# Designing a nanobody against a Shewanella orphan protein

Target, an orphan protein from Shewanella: MNEQQMQLTLLARLEPGCLGPDGLSHIAAFCALAQRSVQALAPGVCQWRLEPRLDKTLPELEFSIANRQLSREQADRYLELFDLEIDSLEERFHTKIAQLINQFLARQG

Starting nanobody, numbered sequentially along the chain like the target: EVQLVESGGGVVQPGGSLRLSCVASRIGYRLEMVAWYRQTPGNQRDWLATIDTGGNTIYADSVKGRFTVSRDNAKNTVYLQMNSLRPEDTALYYCRDVLKDYWGQGTLVTVSS

The two are predicted to dock like this:
């Protein structure tokens, strides 16, 4: 029998300003570190990708499975299979990002 | 609106096998991510397995090793192969196009002596 775990990719874009007035010079490195930390959110079900939000016309959050772009509603339907909800998952994500931002700011001190 | 259509249900003895099929009612509609569910009276639908367009699969623990989901994209059909059937597998079986939220009406599987 052949079984393969498929994953929902969440591409989150972070505003450089969240890291203070010098945020632009730090945001790429911050995203790389934060991306590793947030993979613990729904492991095996979600794959998180983080990048700087340098173009404000781009959305803060995009969803895909196997390179097929999904709406938020479609992503939520996929998450239902695992007893997850997109709103709750996003809240956990933002809480974790806020913690990492605070740690970053404390180190810049 | 698209209806999915399940077929292949029937009566089988314990230990037997059945293969269910899932097709779309609308000519030209291509099945995407398809999941199989089952339901007994008075209970919610239980998810069993899902297959995406590329053939990647996931299974509920309750059926892993006994059920196999597959697809033939040339025929626009998704299958559920059920082996080593038990009386507890008796249920109405549904397929669903997960992302579009299209369902079938179900096909009955009865496992009894």
């Amino acid at each position: 029998m052949n079984e393969q775990q498929m994953q929902l990719t969440l591409l989150a874009r972070l505003e450089p300003g969240c890291l203070g007035p010098d945020g632009l010079s730090h945001i790429a490195a911050f995203c790389a570190l934060a991306q590793r930390s947030v993979q613990a959110l729904a492991p095996g079900v979600c794959q998180w990708r983080l990048e700087p939000r340098l173009d404000k016309t781009l959305p803060e959050l995009e969803f895909s499975i196997a390179n097929r772009q999904l709406s938020r509603e479609q992503a939520d339907r996929y998450l239902e299979l695992f007893d997850l909800e997109i709103d709750s998952l996003e809240e956990r994500f933002h809480t974790k990002i806020a913690q990492l931002i605070n740690q970053f700011l404390a180190r810049q001190g | 609106e698209v209806q999915l259509v399940e077929s292949g249900g029937g009566v089988v003895q314990p230990g037997g096998s059945l293969r269910l099929s899932c097709v779309a009612s609308r000519i030209g509609y291509r099945l995407e991510m398809v999941a199989w569910y089952r339901q007994t009276p008075g209970n919610q639908r239980d998810w069993l397995a899902t297959i995406d367009t590329g053939g990647n699969t996931i299974y509920a623990d309750s059926v892993k090793g006994r059920f196999t989901v597959s697809r033939d994209n040339a025929k626009n059909t998704v299958y559920l192969q059920m082996n080593s059937l038990r009386p507890e597998d008796t249920a109405l079986y549904y397929c669903r196009d997960v992302l579009k939220d299209y369902w079938g009406q179900g096909t009955l599987v009865t496992v009894s002596s």

Every structure here, and every gain, loss or lack of effect, is a computed estimate and not a measurement.

## CDR3 and the target helix around Arg77

Q: What does leucine in place of Val98, in the binder's CDR3, do?

A: It is expected to help greatly, and this becomes the working design. Valine touches only the target's Arg77. Leucine also reaches Tyr78 and Leu81, and its backbone hydrogen-bonds to Arg77. Next door, binder Leu99 gains a backbone hydrogen bond to target Gln74 and contact with Arg68, though binder Arg96 loses its salt bridge to Glu80. The longer side chain probably seats the loop better against the helix.

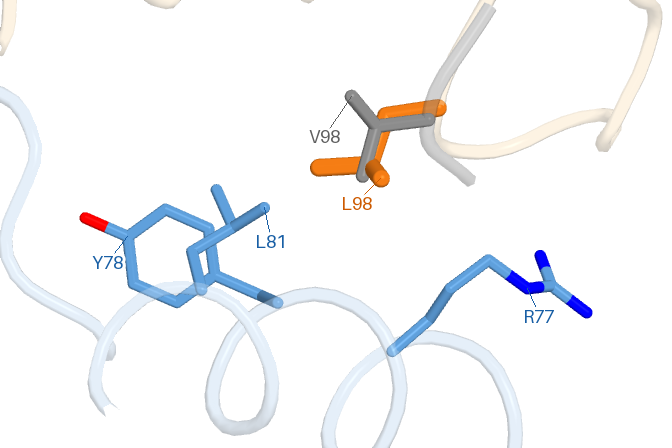
Leucine in place of Val98 beside Arg77, Tyr78 and Leu81, with the old side chain gray, the new one orange and target residues blue. Dashes in these pictures mark polar contacts in a single prediction; the discussion ignores those that don't recur across predictions.

## CDR2 and the target's Met6

Q: How does isoleucine in place of Asp52, in CDR2, fare?

A: This change is expected to help and is carried forward. Aspartate lies against the target's Met6, while isoleucine touches both Met6 and Ile65, nonpolar neighbours that plausibly suit it better than a charged group. Binder Thr50 and Thr53 now reach target Leu81 and Arg68, and the Arg96 salt bridge returns, although binder Met33 and Leu98 give up some contacts on the helix.

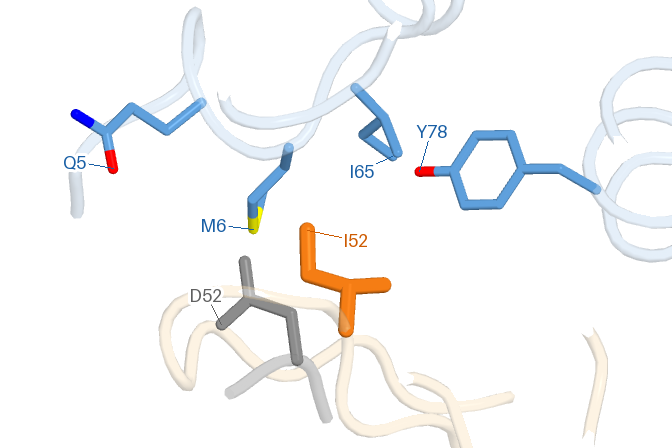
Isoleucine in place of Asp52, with target Gln5, Met6, Ile65 and Tyr78.

Q: What about arginine in place of Asn56, also in CDR2?

A: It is expected to hurt badly, so Asn56 stays. Both residues rest against the target's Met6, and the contacts do not explain the loss. A long, charged side chain may simply be hard to accommodate here.

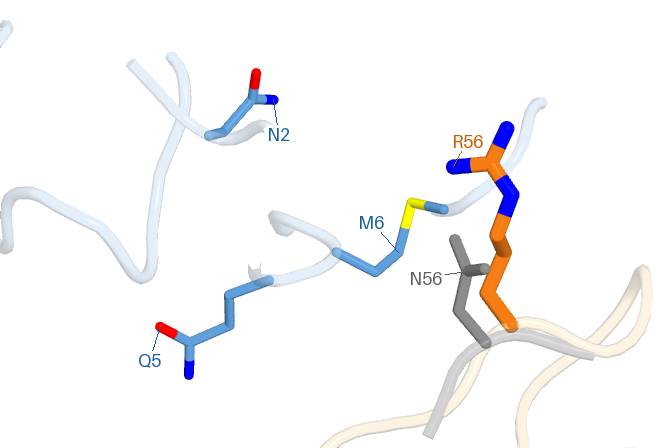
Arginine in place of Asn56, with target Asn2, Gln5 and Met6.

Q: What follows from aspartate in place of Asn56 and valine in place of Ile58 in CDR2, plus asparagine in place of Asp101 in CDR3?

A: Together they are expected to hurt, and none is kept. Asp56 adds a hydrogen bond to the target's Gln4, but the shorter Val58 loses Tyr78 while holding Met6 and Phe82. Residue 101 still touches Arg77. Binder Thr50, Ile52 and Thr53 each shed a contact, suggesting a looser CDR2, but no single change can be blamed.

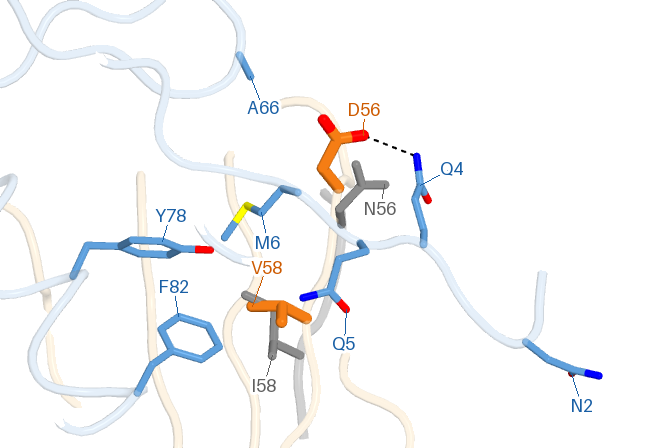
Valine in place of Ile58 and aspartate in place of Asn56, with target residues including Gln4, Met6, Tyr78 and Phe82.

## CDR3 and the target's Gln74 and Arg77

Q: Does isoleucine in place of Leu99, in CDR3, matter?

A: No real difference is expected, and leucine stays. Either residue hydrogen-bonds to the target's Gln74 and Arg77 through its backbone, which the swap leaves intact.

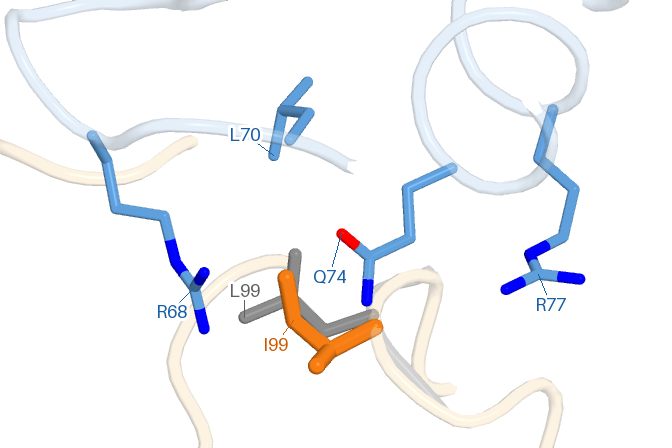
Isoleucine in place of Leu99, with target Arg68, Leu70, Gln74 and Arg77.

Q: And isoleucine in place of Leu99 along with glutamine in place of Lys100 and asparagine in place of Asp101?

A: The combination is expected to be neutral and is not adopted. Ile99 keeps the backbone bonds and adds contact with the target's Gln74. Residue 100 only grazes Arg77 before and after, and residue 101 still leans on it.

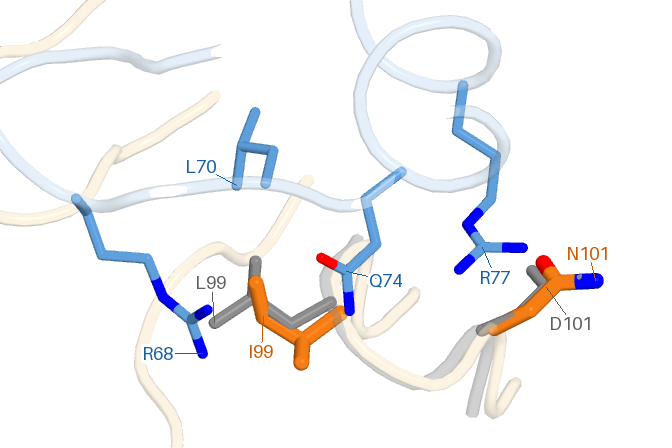
Isoleucine in place of Leu99 and asparagine in place of Asp101, with target Arg68, Leu70, Gln74 and Arg77.

Q: What comes of valine in place of Leu98, glutamate in place of Lys100 and asparagine in place of Asp101?

A: This set is expected to hurt severely and is dropped. Glu100 forms a salt bridge with the target's Arg68 and a hydrogen bond to Gln74, and residues 98 and 101 stay in touch with Arg77. However, binder Leu99 loses its backbone bond to Gln74, and CDR2 loses contact with target Ile65 and Arg68. The first round makes valine a suspect, though this round does not isolate it. A new salt bridge does not guarantee a better design.

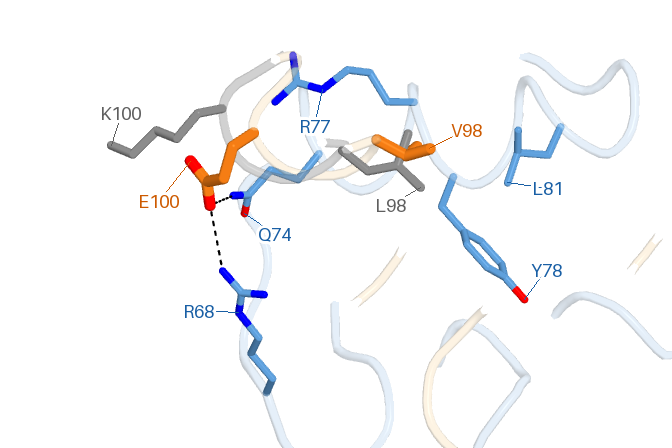
Valine in place of Leu98 and glutamate in place of Lys100, with target Arg68, Gln74, Arg77, Tyr78 and Leu81.

## CDR2 and the target's Met6, Tyr78 and Leu81

Q: What does leucine in place of Thr50, in CDR2, bring?

A: It is expected neither to help nor to hurt, so threonine remains. Leucine adds the target's Tyr78 to the existing contact with Leu81. Binder Ile52 and Thr53 lose target Ile65 and Arg68, which may cancel the gain.

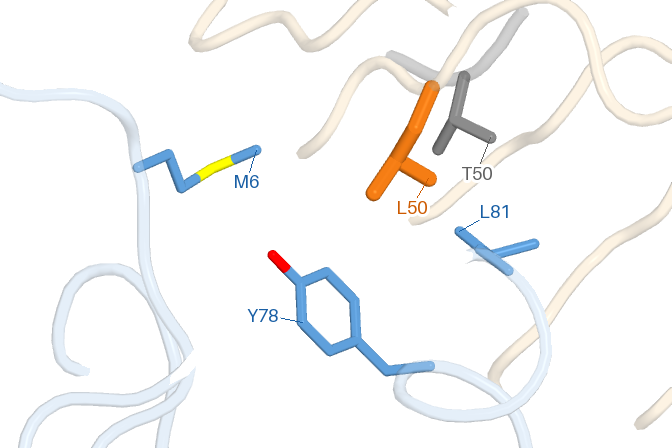
Leucine in place of Thr50, with target Met6, Tyr78 and Leu81.

Q: How about phenylalanine in place of Thr50, with glutamine in place of Lys100 and asparagine in place of Asp101?

A: These changes are expected to help, and all three enter the working design. Where threonine meets only the target's Leu81, the ring spans Met6, Tyr78 and Leu81. Binder Met33, in CDR1, gains target Arg68 and Leu70, and Ile58 gains Asn2, while Ile52 and Thr53 lose Ile65 and Arg68. Contacts at 100 and 101 are unaltered. This round alone cannot divide the credit.

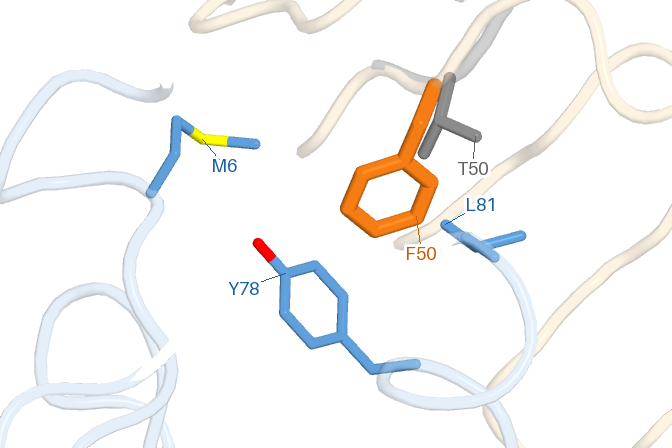
Phenylalanine in place of Thr50, with target Met6, Tyr78 and Leu81.

Q: What happens with threonine back in place of Phe50?

A: The reversal is expected to hurt, so Phe50 stays. Threonine touches only the target's Leu81, and the neighbouring contacts revert too. This isolates a contribution from phenylalanine, probably because its ring bridges Met6 and Tyr78, which neither threonine nor leucine manages.

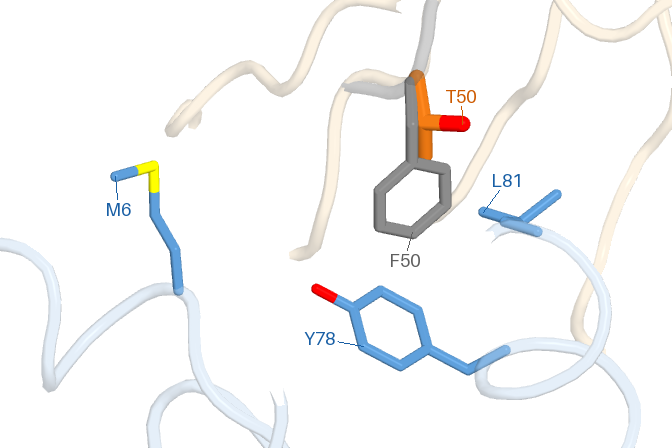
Threonine in place of Phe50, with target Met6, Tyr78 and Leu81.

Q: How does leucine in place of Ile58, in CDR2, compare?

A: The expected effect is negligible, and isoleucine is retained. Leucine keeps the target's Asn2, Met6 and Tyr78 but lets go of Phe82, so that contact appears dispensable at this position.

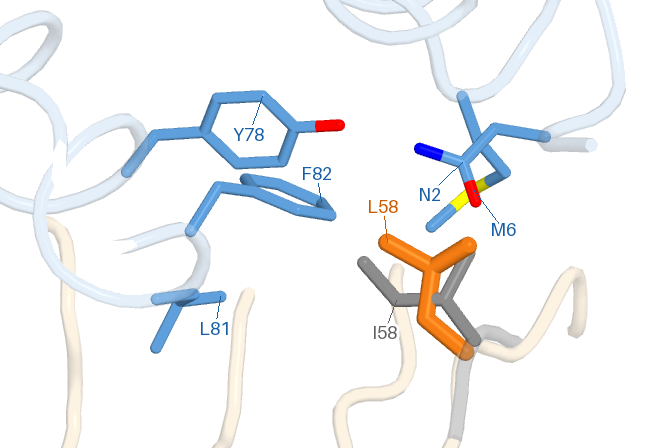
Leucine in place of Ile58, with target Asn2, Met6, Tyr78, Leu81 and Phe82.

Q: And proline in place of Ile58?

A: Proline is expected to hurt and is set aside. It keeps only the target's Phe82, giving up everything leucine preserves, and binder Ile52 also loses Met6. The compact ring probably lacks the reach, and it may distort the backbone.

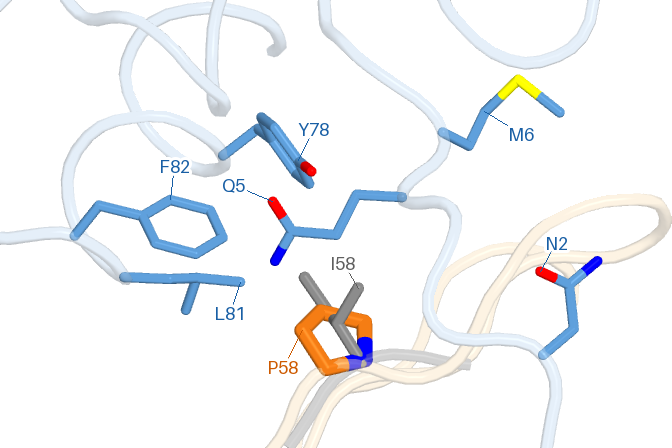
Proline in place of Ile58, with target residues including Asn2, Met6, Tyr78 and Phe82.

## CDR3 between the target's loop and helix

Q: What is the effect of lysine back in place of Gln100, in CDR3?

A: It is expected to hurt, and glutamine stays. Both only brush the target's Arg77, but with lysine, binder Met33 loses target Arg68 and Ile58 loses Asn2. Positive charge may be unwelcome near the target's arginines. Still, glutamine brought no gain in the earlier combination with Ile99 and Asn101, so its benefit may depend on its surroundings.

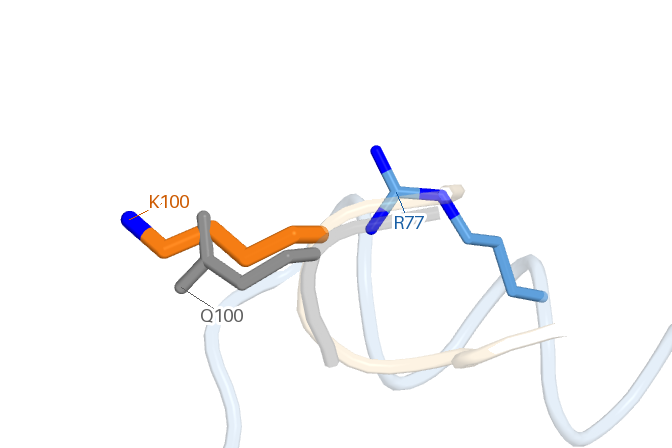
Lysine in place of Gln100, with target Arg77.

Q: What does arginine in place of Leu98 do?

A: This is expected to hurt greatly and is discarded. In the working design, leucine lies against the target's Arg77 and Tyr78, with a backbone bond to Arg77. With arginine, the complex cannot be modelled reliably, so there are no new contacts to read. A positive charge on a largely nonpolar patch beside Arg77 is a plausible cause.

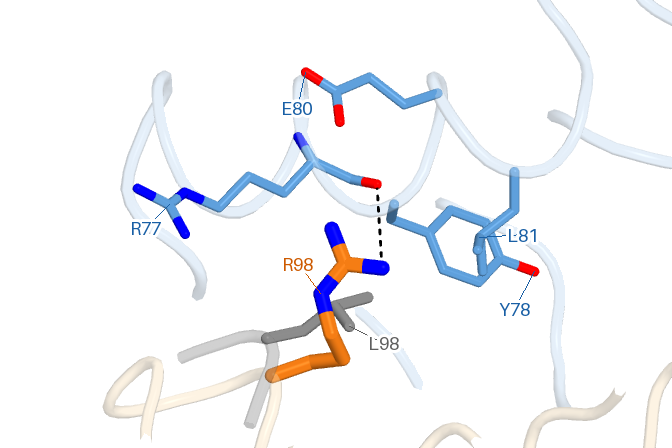
Arginine in place of Leu98, with target Arg77, Tyr78, Glu80 and Leu81.

Q: What about valine in place of Ile58, proline in place of Leu98 and serine in place of Leu99?

A: The trio is expected to hurt heavily, and the working design stands. No trustworthy binding arrangement emerges. The changes shrink side chains that touch the target's Met6, Gln74, Arg77 and Tyr78, and proline also constrains a backbone that bonds to Arg77. Their individual effects cannot be separated.

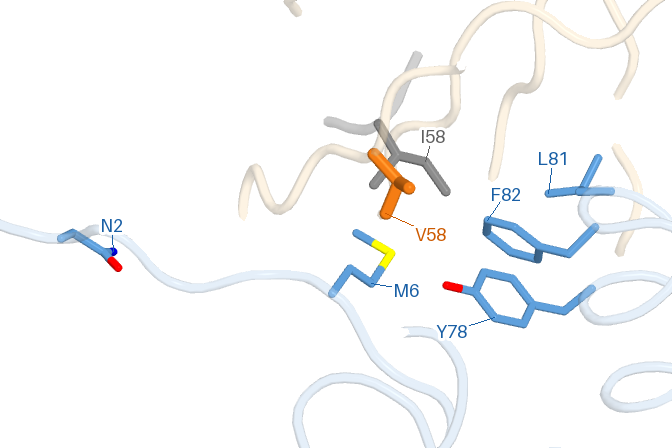
Valine in place of Ile58, with target Asn2, Met6, Tyr78, Leu81 and Phe82.

Q: How does glutamate in place of Leu99 turn out?

A: It is expected to make little difference and is not kept. The backbone bonds to the target's Gln74 and Arg77 survive, and the side chain trades contact with Gln74 for a salt bridge to Arg68. Binder Ile52 gains target Ile65 and Arg68, while Met33 loses Arg68 and Ile58 loses Asn2. The exchanges seem to balance.

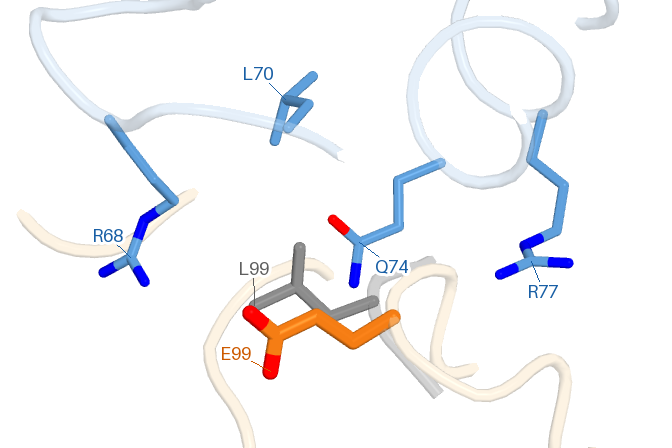
Glutamate in place of Leu99, with target Arg68, Leu70, Gln74 and Arg77.

Q: And phenylalanine in place of Leu99?

A: The change is expected to hurt, so Leu99 remains. Phenylalanine keeps the backbone bonds and touches the target's Arg68 as well as Gln74. Binder Met33 and Ile58 lose the same contacts as with glutamate, but without the compensating salt bridge or Ile52 contacts. The ring may be too bulky for this polar spot.

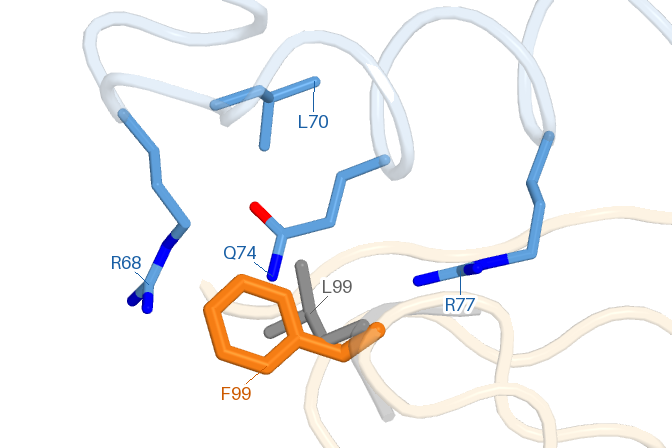
Phenylalanine in place of Leu99, with target Arg68, Leu70, Gln74 and Arg77.

Q: Does aspartate back in place of Asn101 make a difference?

A: Essentially none is expected, and asparagine stays. Both lie against the target's Arg77 without a salt bridge. Asn101 therefore seems to have been a passenger when it arrived with Phe50 and Gln100.

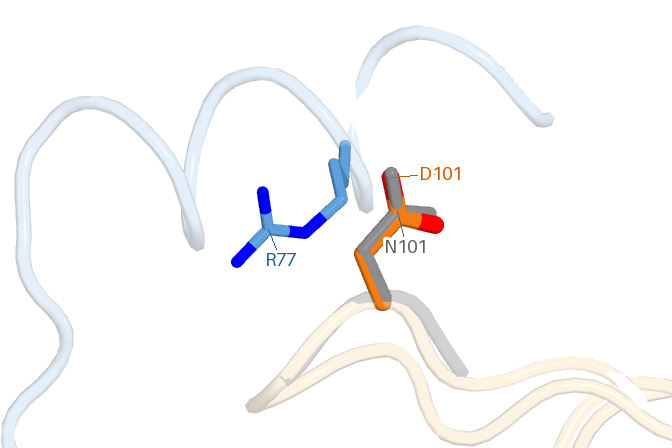
Aspartate in place of Asn101, with target Arg77.

## CDR2 beside the target's Ile65 and Ala66

Q: What does tyrosine in place of Ile52, in CDR2, do?

A: It is expected to hurt and is not adopted. Tyrosine keeps the target's Met6 and adds Ala66. Elsewhere, binder Met33 trades target Arg68 for Tyr78, Leu99 gains Arg68, Ile58 loses Asn2, and Leu98 no longer lies against Arg77. The large ring may nudge the binder out of position.

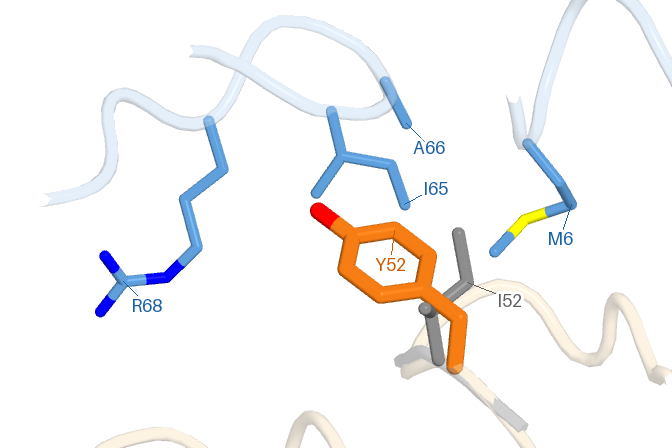
Tyrosine in place of Ile52, with target Met6, Ile65, Ala66 and Arg68.

## The interface as a whole

The best design overall carries Phe50, Ile52, Leu98, Gln100 and Asn101. Its interface is modelled with confidence, and it is predicted to be far better than the start.

Its sequence: EVQLVESGGGVVQPGGSLRLSCVASRIGYRLEMVAWYRQTPGNQRDWLAFIITGGNTIYADSVKGRFTVSRDNAKNTVYLQMNSLRPEDTALYYCRDLLQNYWGQGTLVTVSS

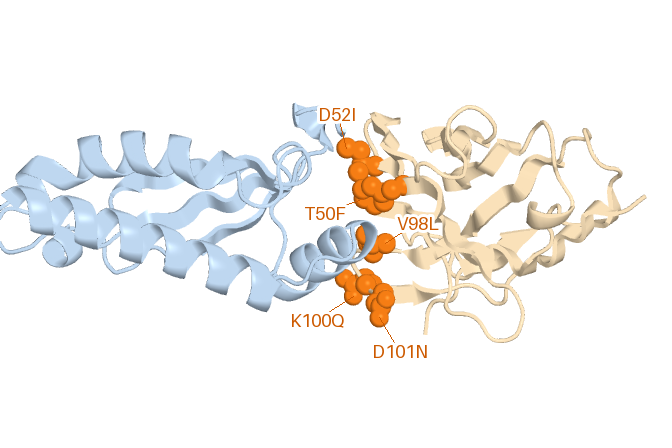
The final complex, with the target pale blue, the binder pale orange and side chains that differ from the start as orange spheres.

The predictions favor nonpolar coverage of the target's Met6, Tyr78 and Leu81. On the binder, that means phenylalanine at 50, a medium aliphatic side chain such as isoleucine at 52, and isoleucine or leucine at 58. Framework Trp47 adds contact with target Leu81 and Phe82, and binder Asn56 hydrogen-bonds to Gln5.

In CDR3, they favor leucine at 98, against the target's Arg77 and Tyr78, with backbone hydrogen bonds from residues 98 and 99 anchoring the loop. Binder position 99 accepts leucine, isoleucine or glutamate, 101 accepts asparagine or aspartate, and 100 prefers glutamine to lysine in this design. Binder Glu32 and Arg96 form salt bridges with target Arg68 and Glu80, but their importance is untested.

The predictions disfavor arginine at binder positions 56 and 98, valine at 98, proline at 58, aspartate or tyrosine at 52, and phenylalanine at 99. Overall, they favor a well-sized nonpolar fit over added salt bridges.